The target is a bacterial DUF2442 domain-containing protein.

Target sequence: MNPRVISVEAIKDHTLKLSFENNETRLFDVSPFLEKGIFKELQDYNYFKRVSVAFGSVEWPHEQDFSNDTLYLLSTSLDS

Starting antibody Fv, numbered sequentially along each chain: VH: EVQLVESGGGLVKPGGSLKLSCAASGFNFFIFMMSWVRQSPEKRLEWVATIVPLFDFTYYPDSVKGRFTISRDNAKNTLYLQMSSLRSDDTAIYYCTRGNQPLSSMAYWGQGTILTVSS VL: DIVVTQSPKFMSTSAGDRVSITCKARQDVSSYFNWYQQKPGQSPKLLIYRASNRYTGVPDRFTGSGSGTDFTLTISSVQSEDVADYFCQQHLWGRYTFGAGTKLELK

Co-folded model of the target and the binder:
Amino acid sequence: MNPRVISVEAIKDHTLKLSFENNETRLFDVSPFLEKGIFKELQDYNYFKRVSVAFGSVEWPHEQDFSNDTLYLLSTSLDS
Amino acid sequence: EVQLVESGGGLVKPGGSLKLSCAASGFNFFIFMMSWVRQSPEKRLEWVATIVPLFDFTYYPDSVKGRFTISRDNAKNTLYLQMSSLRSDDTAIYYCTRGNQPLSSMAYWGQGTILTVSS
Amino acid sequence: DIVVTQSPKFMSTSAGDRVSITCKARQDVSSYFNWYQQKPGQSPKLLIYRASNRYTGVPDRFTGSGSGTDFTLTISSVQSEDVADYFCQQHLWGRYTFGAGTKLELK
């Protein structure tokens, strides 16, 4: 039901800029997750920027991921 | 309209326990990061707990870690703060807070509930 | 937790004056920095988020600036309704630390 992610860019402040198939661009703040479990590795920005699109969502090389619903529901609209 | 209403404050002796509640309305409760912040009689603000949506990760400062537990009941749209081993320096107004967006900072604050810890 | 030092503690000024409040974080917090206003008898209200963005309804005389460790709130022309306590806050990685506050009064 929620639109799928078609592109992702790691930007400053541990934020992902996401393009969705419905032509929305949204910002997802990863920072609240960075102190727990496998997400601690994302604190390193060189690793953080290795994010890629996977199956309408995003993932990192060591299998950190967020679901499509998480990315859409918890992100903010980028209206310019 | 977003509303946050804290309750459950009162007078407690040192070493006691108390559970605060925050009744939330006017928004999709389960997707928002929420926090408790207290304000001392000297007007100092101190964050004491956060719960993050999705995984319900919780964060606490060292001053309350091990003594305070934040939780929520999404079916009741209610945030909780369970406090134990209370000390006189826990005396404060306790505010429930929510961001303007699910993962944003403290934009909405309740009116607060007063905890007094004294012998 | 990241200590934030706020100054001045008290400020007495005249209406129309330009005033600045400063906060310094002991560590780089990037732009994870907010400012709050608390009027007597009220709960705190968000003024500035992400160091420099005014929250909805905040007058443009309030300006946040800074990044990293040094942050400033400027009020370009103080009004009588600006009499309040002001607090800064870092929020790096979901952990929050407030400055000690600044009480703004009019002469």

Every structure and every effect on binding described here is computed, not measured.

We begin with heavy F57→L + heavy L103→I. F57 lies against target F33 and K36, while L103, in CDR-H3, touches target F28, D29, P32, F33 and L74. Predicted binding is sharply reduced, and the complex cannot be modelled reliably. Both replacements stay hydrophobic, so shape may matter here.

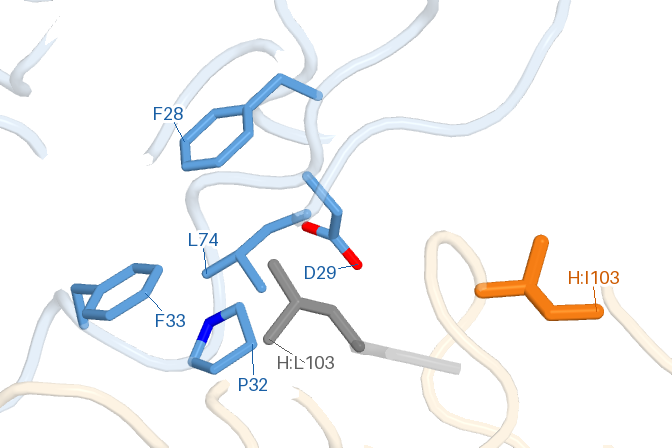
Heavy L103→I, overlaid on the parent's pose near target F28, P32, F33 and L74, with the old side chain gray, the new one orange and the target blue. Each close-up shows one of several predicted models, with close polar atoms joined by dashes; only those that persist from model to model count as bonds in the text.

Next is heavy L103→W + light S31→F, changing that same leucine and a serine that only grazes target D13. The pair is expected to reduce affinity greatly. No trustworthy placement emerges, perhaps because a large ring crowds one site or the other.

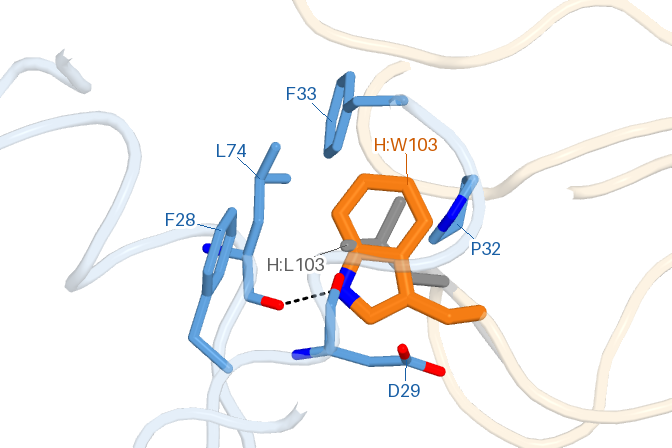
Heavy L103→W beside target F28, P32, F33 and L74.

Now take heavy Y59→F + heavy L103→M. Y59, in CDR-H2, hydrogen-bonds to the backbone of target P32 and touches P32, E35 and K36. Predicted binding is reduced. Lacking the hydroxyl, phenylalanine loses the hydrogen bond, along with the E35 contact, and methionine keeps only target P32 and L74. Either loss could be responsible.

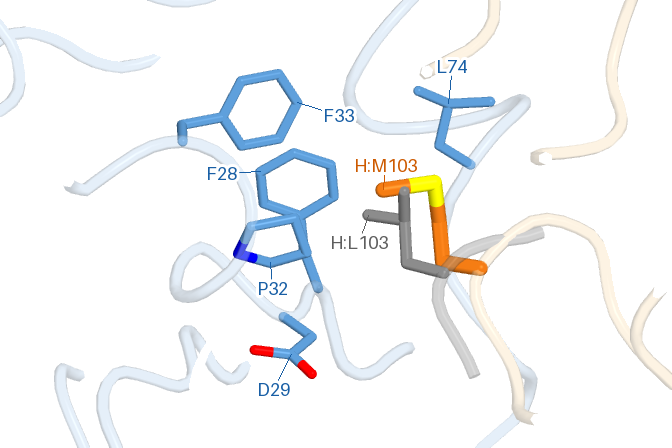
Heavy L103→M among target F28, P32, F33 and L74.

Heavy L54→G + heavy Y59→D replaces that tyrosine and a leucine resting on target T70. Predicted affinity falls steeply, leaving no dependable structure. Glycine removes a side chain, and aspartate may be repelled by target E35.

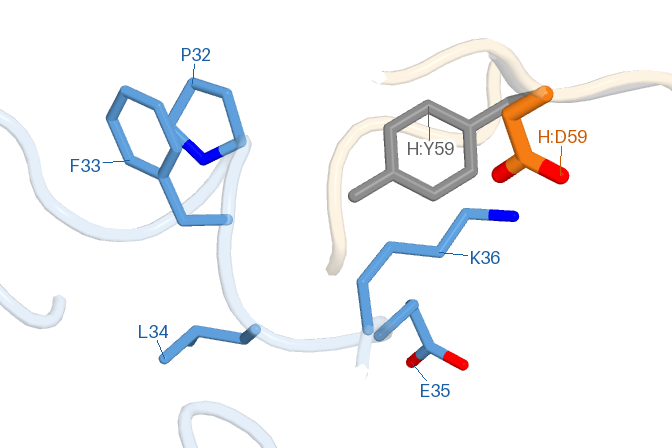
Heavy Y59→D on the parent's pose, near target P32, E35 and K36.

In heavy P102→F + light W93→H, the proline touches target L74, and the CDR-L3 tryptophan spans target S31, L34, E35 and Q43. This variant is expected to reduce affinity substantially, and its docking is uncertain. Proline may hold CDR-H3 in shape, and histidine may cover too little of the tryptophan's site.

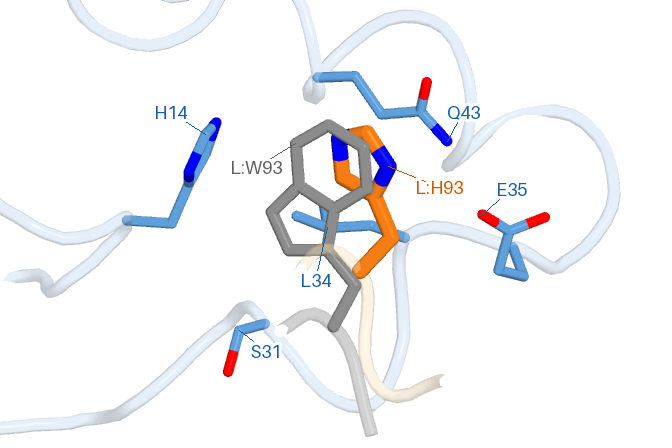
Light W93→H with target S31, L34, E35 and Q43.

Consider heavy F55→V + heavy L103→E. Both original residues contact target F33. Predicted binding is greatly reduced, with no reliable arrangement of the partners. Valine gives up an aromatic contact, while glutamate would bring negative charge into a mostly nonpolar patch beside target D29.

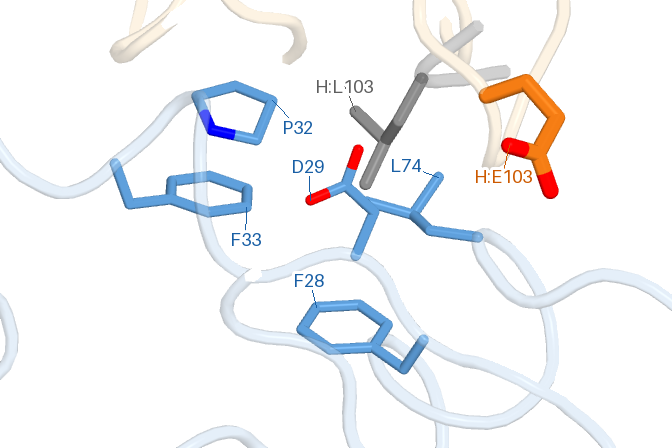
Heavy L103→E on the parent's pose, near target F28, D29, F33 and L74.

Heavy P53→L + heavy F55→Y changes CDR-H2 residues that meet target L74 and F33, respectively. Predicted affinity drops a long way, and the model cannot settle on a complex. Losing proline might reshape the loop, or the added hydroxyl might sit poorly among nonpolar neighbours.

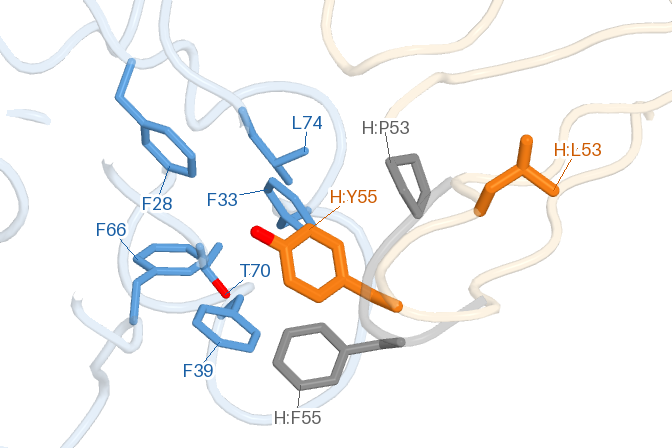
Heavy P53→L + heavy F55→Y on the parent's pose, near target F33, F66, T70 and L74.

With heavy L103→K + light W93→S, we alter the leucine at target F33 and L74 and the tryptophan at target L34. These edits are expected to reduce affinity severely. There are no credible new contacts to inspect, but exchanging two hydrophobic side chains for polar ones plausibly costs buried surface.

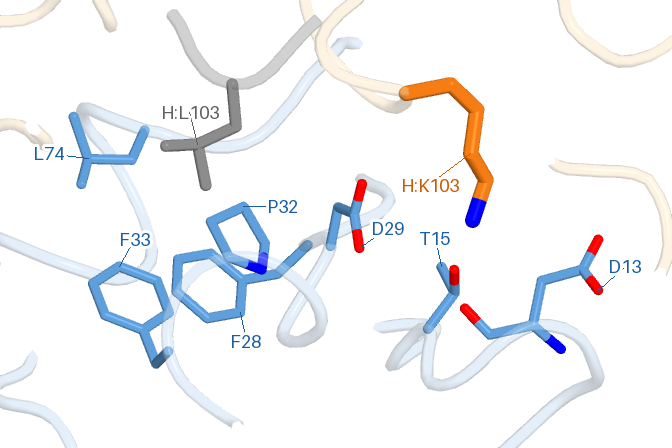
Heavy L103→K on the parent's pose, near target D29, P32, F33 and L74.

Then comes heavy L54→Y + heavy T58→W. L54 touches target T70, and T58 makes a backbone hydrogen bond with target K36. Predicted binding is much reduced, and the binding geometry is unresolved. That bond needs no particular side chain, but added bulk at either position could displace the loop.

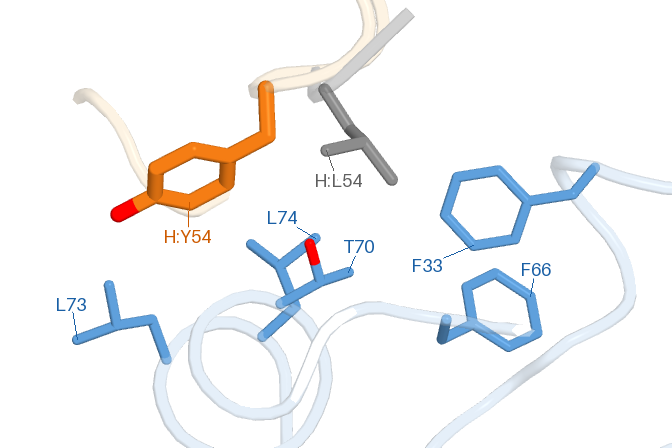
Heavy L54→Y beside target T70, L73 and L74.

Heavy Y59→H + light W93→Y revisits the hydrogen bond to target P32 and the ring against target S31, L34, E35 and Q43. Predicted binding is improved, and this variant becomes the parent. Histidine retains the hydrogen bond and the K36 contact. Light Y93 still meets target L34, E35 and Q43, and light R95 now touches E35. Tyrosine may fit this helix edge better, though the pair's effects cannot be separated.

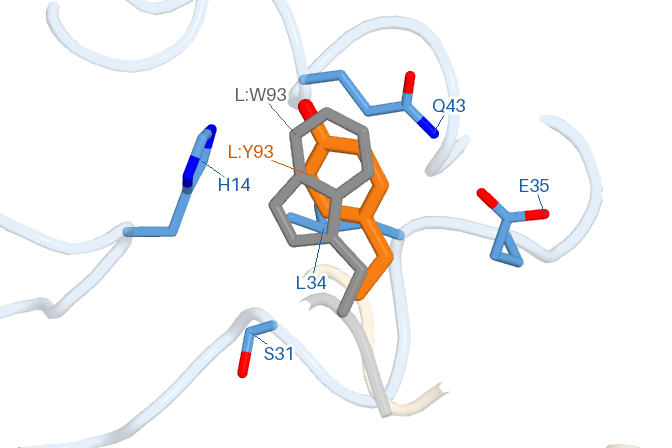
Light W93→Y with target S31, L34, E35 and Q43.

From this parent we try heavy F57→L + light R95→E. F57 contacts target F33, K36 and F39, and R95 lies against target E35. Predicted binding is strongly reduced, without a dependable model of the complex. Glutamate facing glutamate probably repels, and leucine may be a poor substitute for a ring among aromatic neighbours.

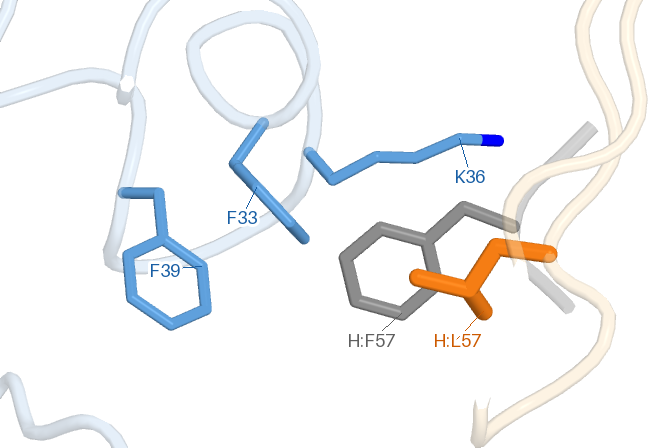
Heavy F57→L on the parent's pose, near target F33, K36 and F39.

Next, heavy H59→Y + light S30→G restores the original tyrosine and removes a CDR-L1 side chain. H59 hydrogen-bonds to the target P32 backbone, and S30 to target D13. The combination is expected to enhance affinity, so both edits carry forward as the new parent. Y59 keeps the bond and regains side-chain contact with target P32 and E35. G30 only brushes D13, but light S31 gains a backbone hydrogen bond to it. Glycine may let the loop settle closer, though the tyrosine could equally explain the gain.

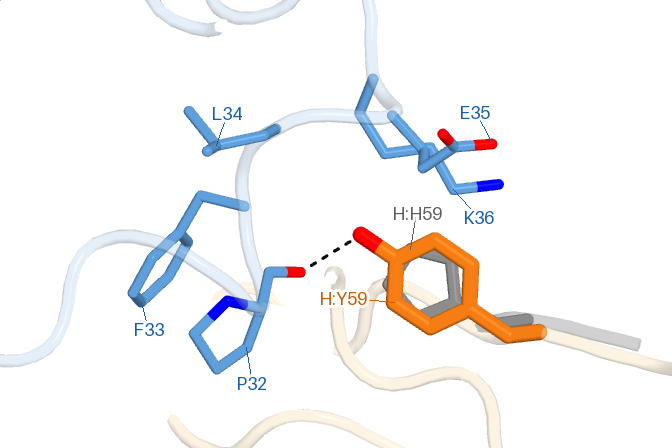
Heavy H59→Y beside target P32, E35 and K36.

Now to heavy V52→Y + light Y93→H. V52 touches target F33, while Y93 meets target L34, E35 and Q43 and has a backbone hydrogen bond with target S31. Predicted affinity is far lower, and the placement is unreliable. Tyrosine may be too large at heavy 52, and histidine again may underfill the site at light 93.

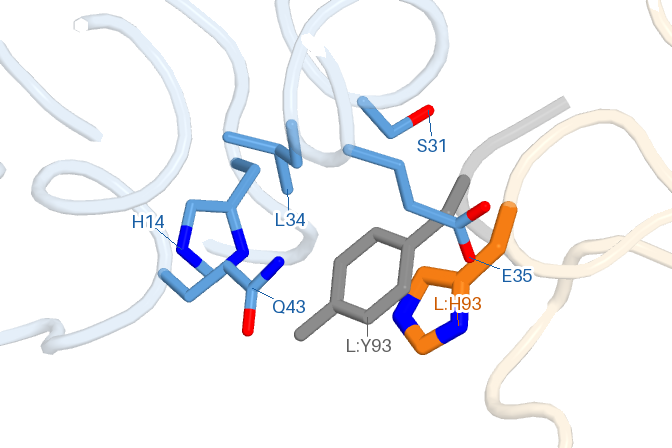
Light Y93→H near target S31, L34, E35 and Q43.

In heavy F55→W + light L92→W, the phenylalanine nestles among target F33, F39, F66 and T70, and the leucine scarcely reaches target S31. Predicted binding is reduced. Heavy W55 keeps the aromatic contacts but loses T70. Light W92 reaches target D13, while light Y93 loses its bond to target S31. The larger rings may push their loops out of position.

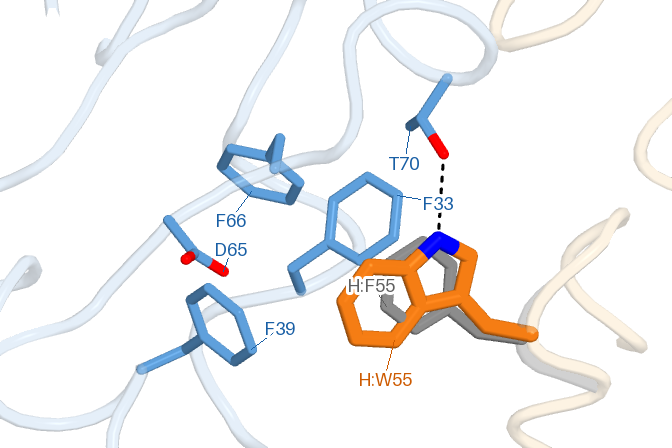
Heavy F55→W among target F33, F39, F66 and T70.

Heavy L54→I + light Y93→N changes a leucine now resting on target L74 and the tyrosine against target L34, E35 and Q43. It is expected to reduce affinity considerably. Isoleucine still touches L74. Asparagine hydrogen-bonds to E35 but loses L34 and the backbone bond to target S31. Hydrogen bonds from light S31 to target D13 and from light Y32 to target D29 also disappear. A new polar contact apparently cannot make up for a loosened light chain, although isoleucine may contribute too.

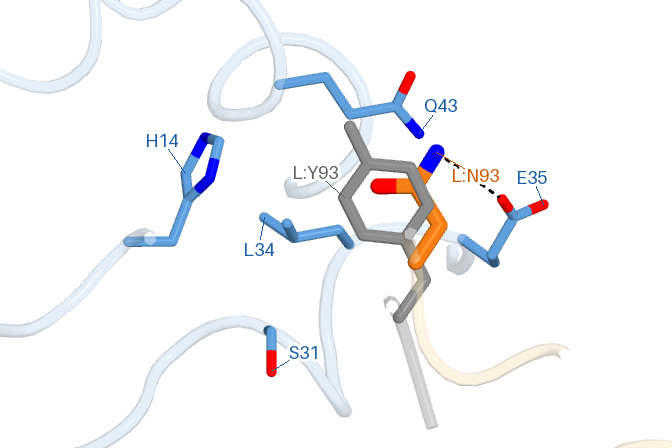
Light Y93→N with target S31, L34, E35 and Q43.

The best design overall carries light S30→G + light W93→Y, with the heavy chain back at its starting sequence. Its interface is modelled with confidence, and its predicted binding is greatly improved over the start.

Final sequence: VH: EVQLVESGGGLVKPGGSLKLSCAASGFNFFIFMMSWVRQSPEKRLEWVATIVPLFDFTYYPDSVKGRFTISRDNAKNTLYLQMSSLRSDDTAIYYCTRGNQPLSSMAYWGQGTILTVSS VL: DIVVTQSPKFMSTSAGDRVSITCKARQDVGSYFNWYQQKPGQSPKLLIYRASNRYTGVPDRFTGSGSGTDFTLTISSVQSEDVADYFCQQHLYGRYTFGAGTKLELK

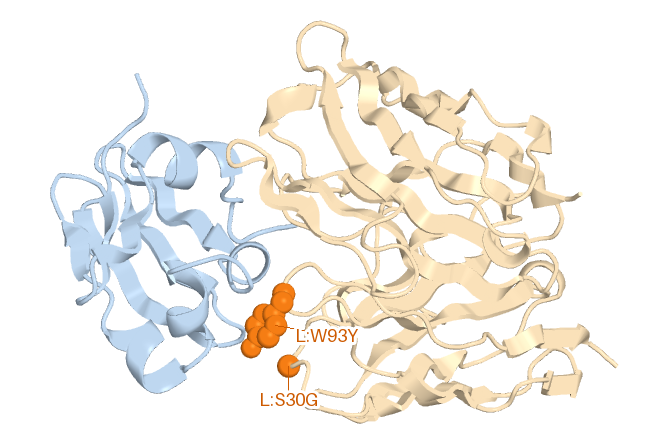
The final complex, with the target pale blue, the binder pale orange and the changed side chains as orange spheres.

So what does this target want? Because edits came in pairs, each preference is an inference. The predictions favor a closely fitted hydrophobic heavy-chain surface: phenylalanines at 55 and 57 against target F33 and F39, leucine at 103 against target P32, F33 and L74, and the original V52, P53, L54 and P102 around them. Heavy 59 does best with a ring that can hydrogen-bond to the target P32 backbone, as tyrosine does.

On the light chain, the predictions favor tyrosine at 93 against target L34, E35 and Q43, arginine at 95 beside E35, and glycine at 30, with S31 and Y32 hydrogen-bonding to target D13. They argue against charge at heavy 103, acids near target E35, smaller polar residues at light 93, and extra bulk in CDR-H2.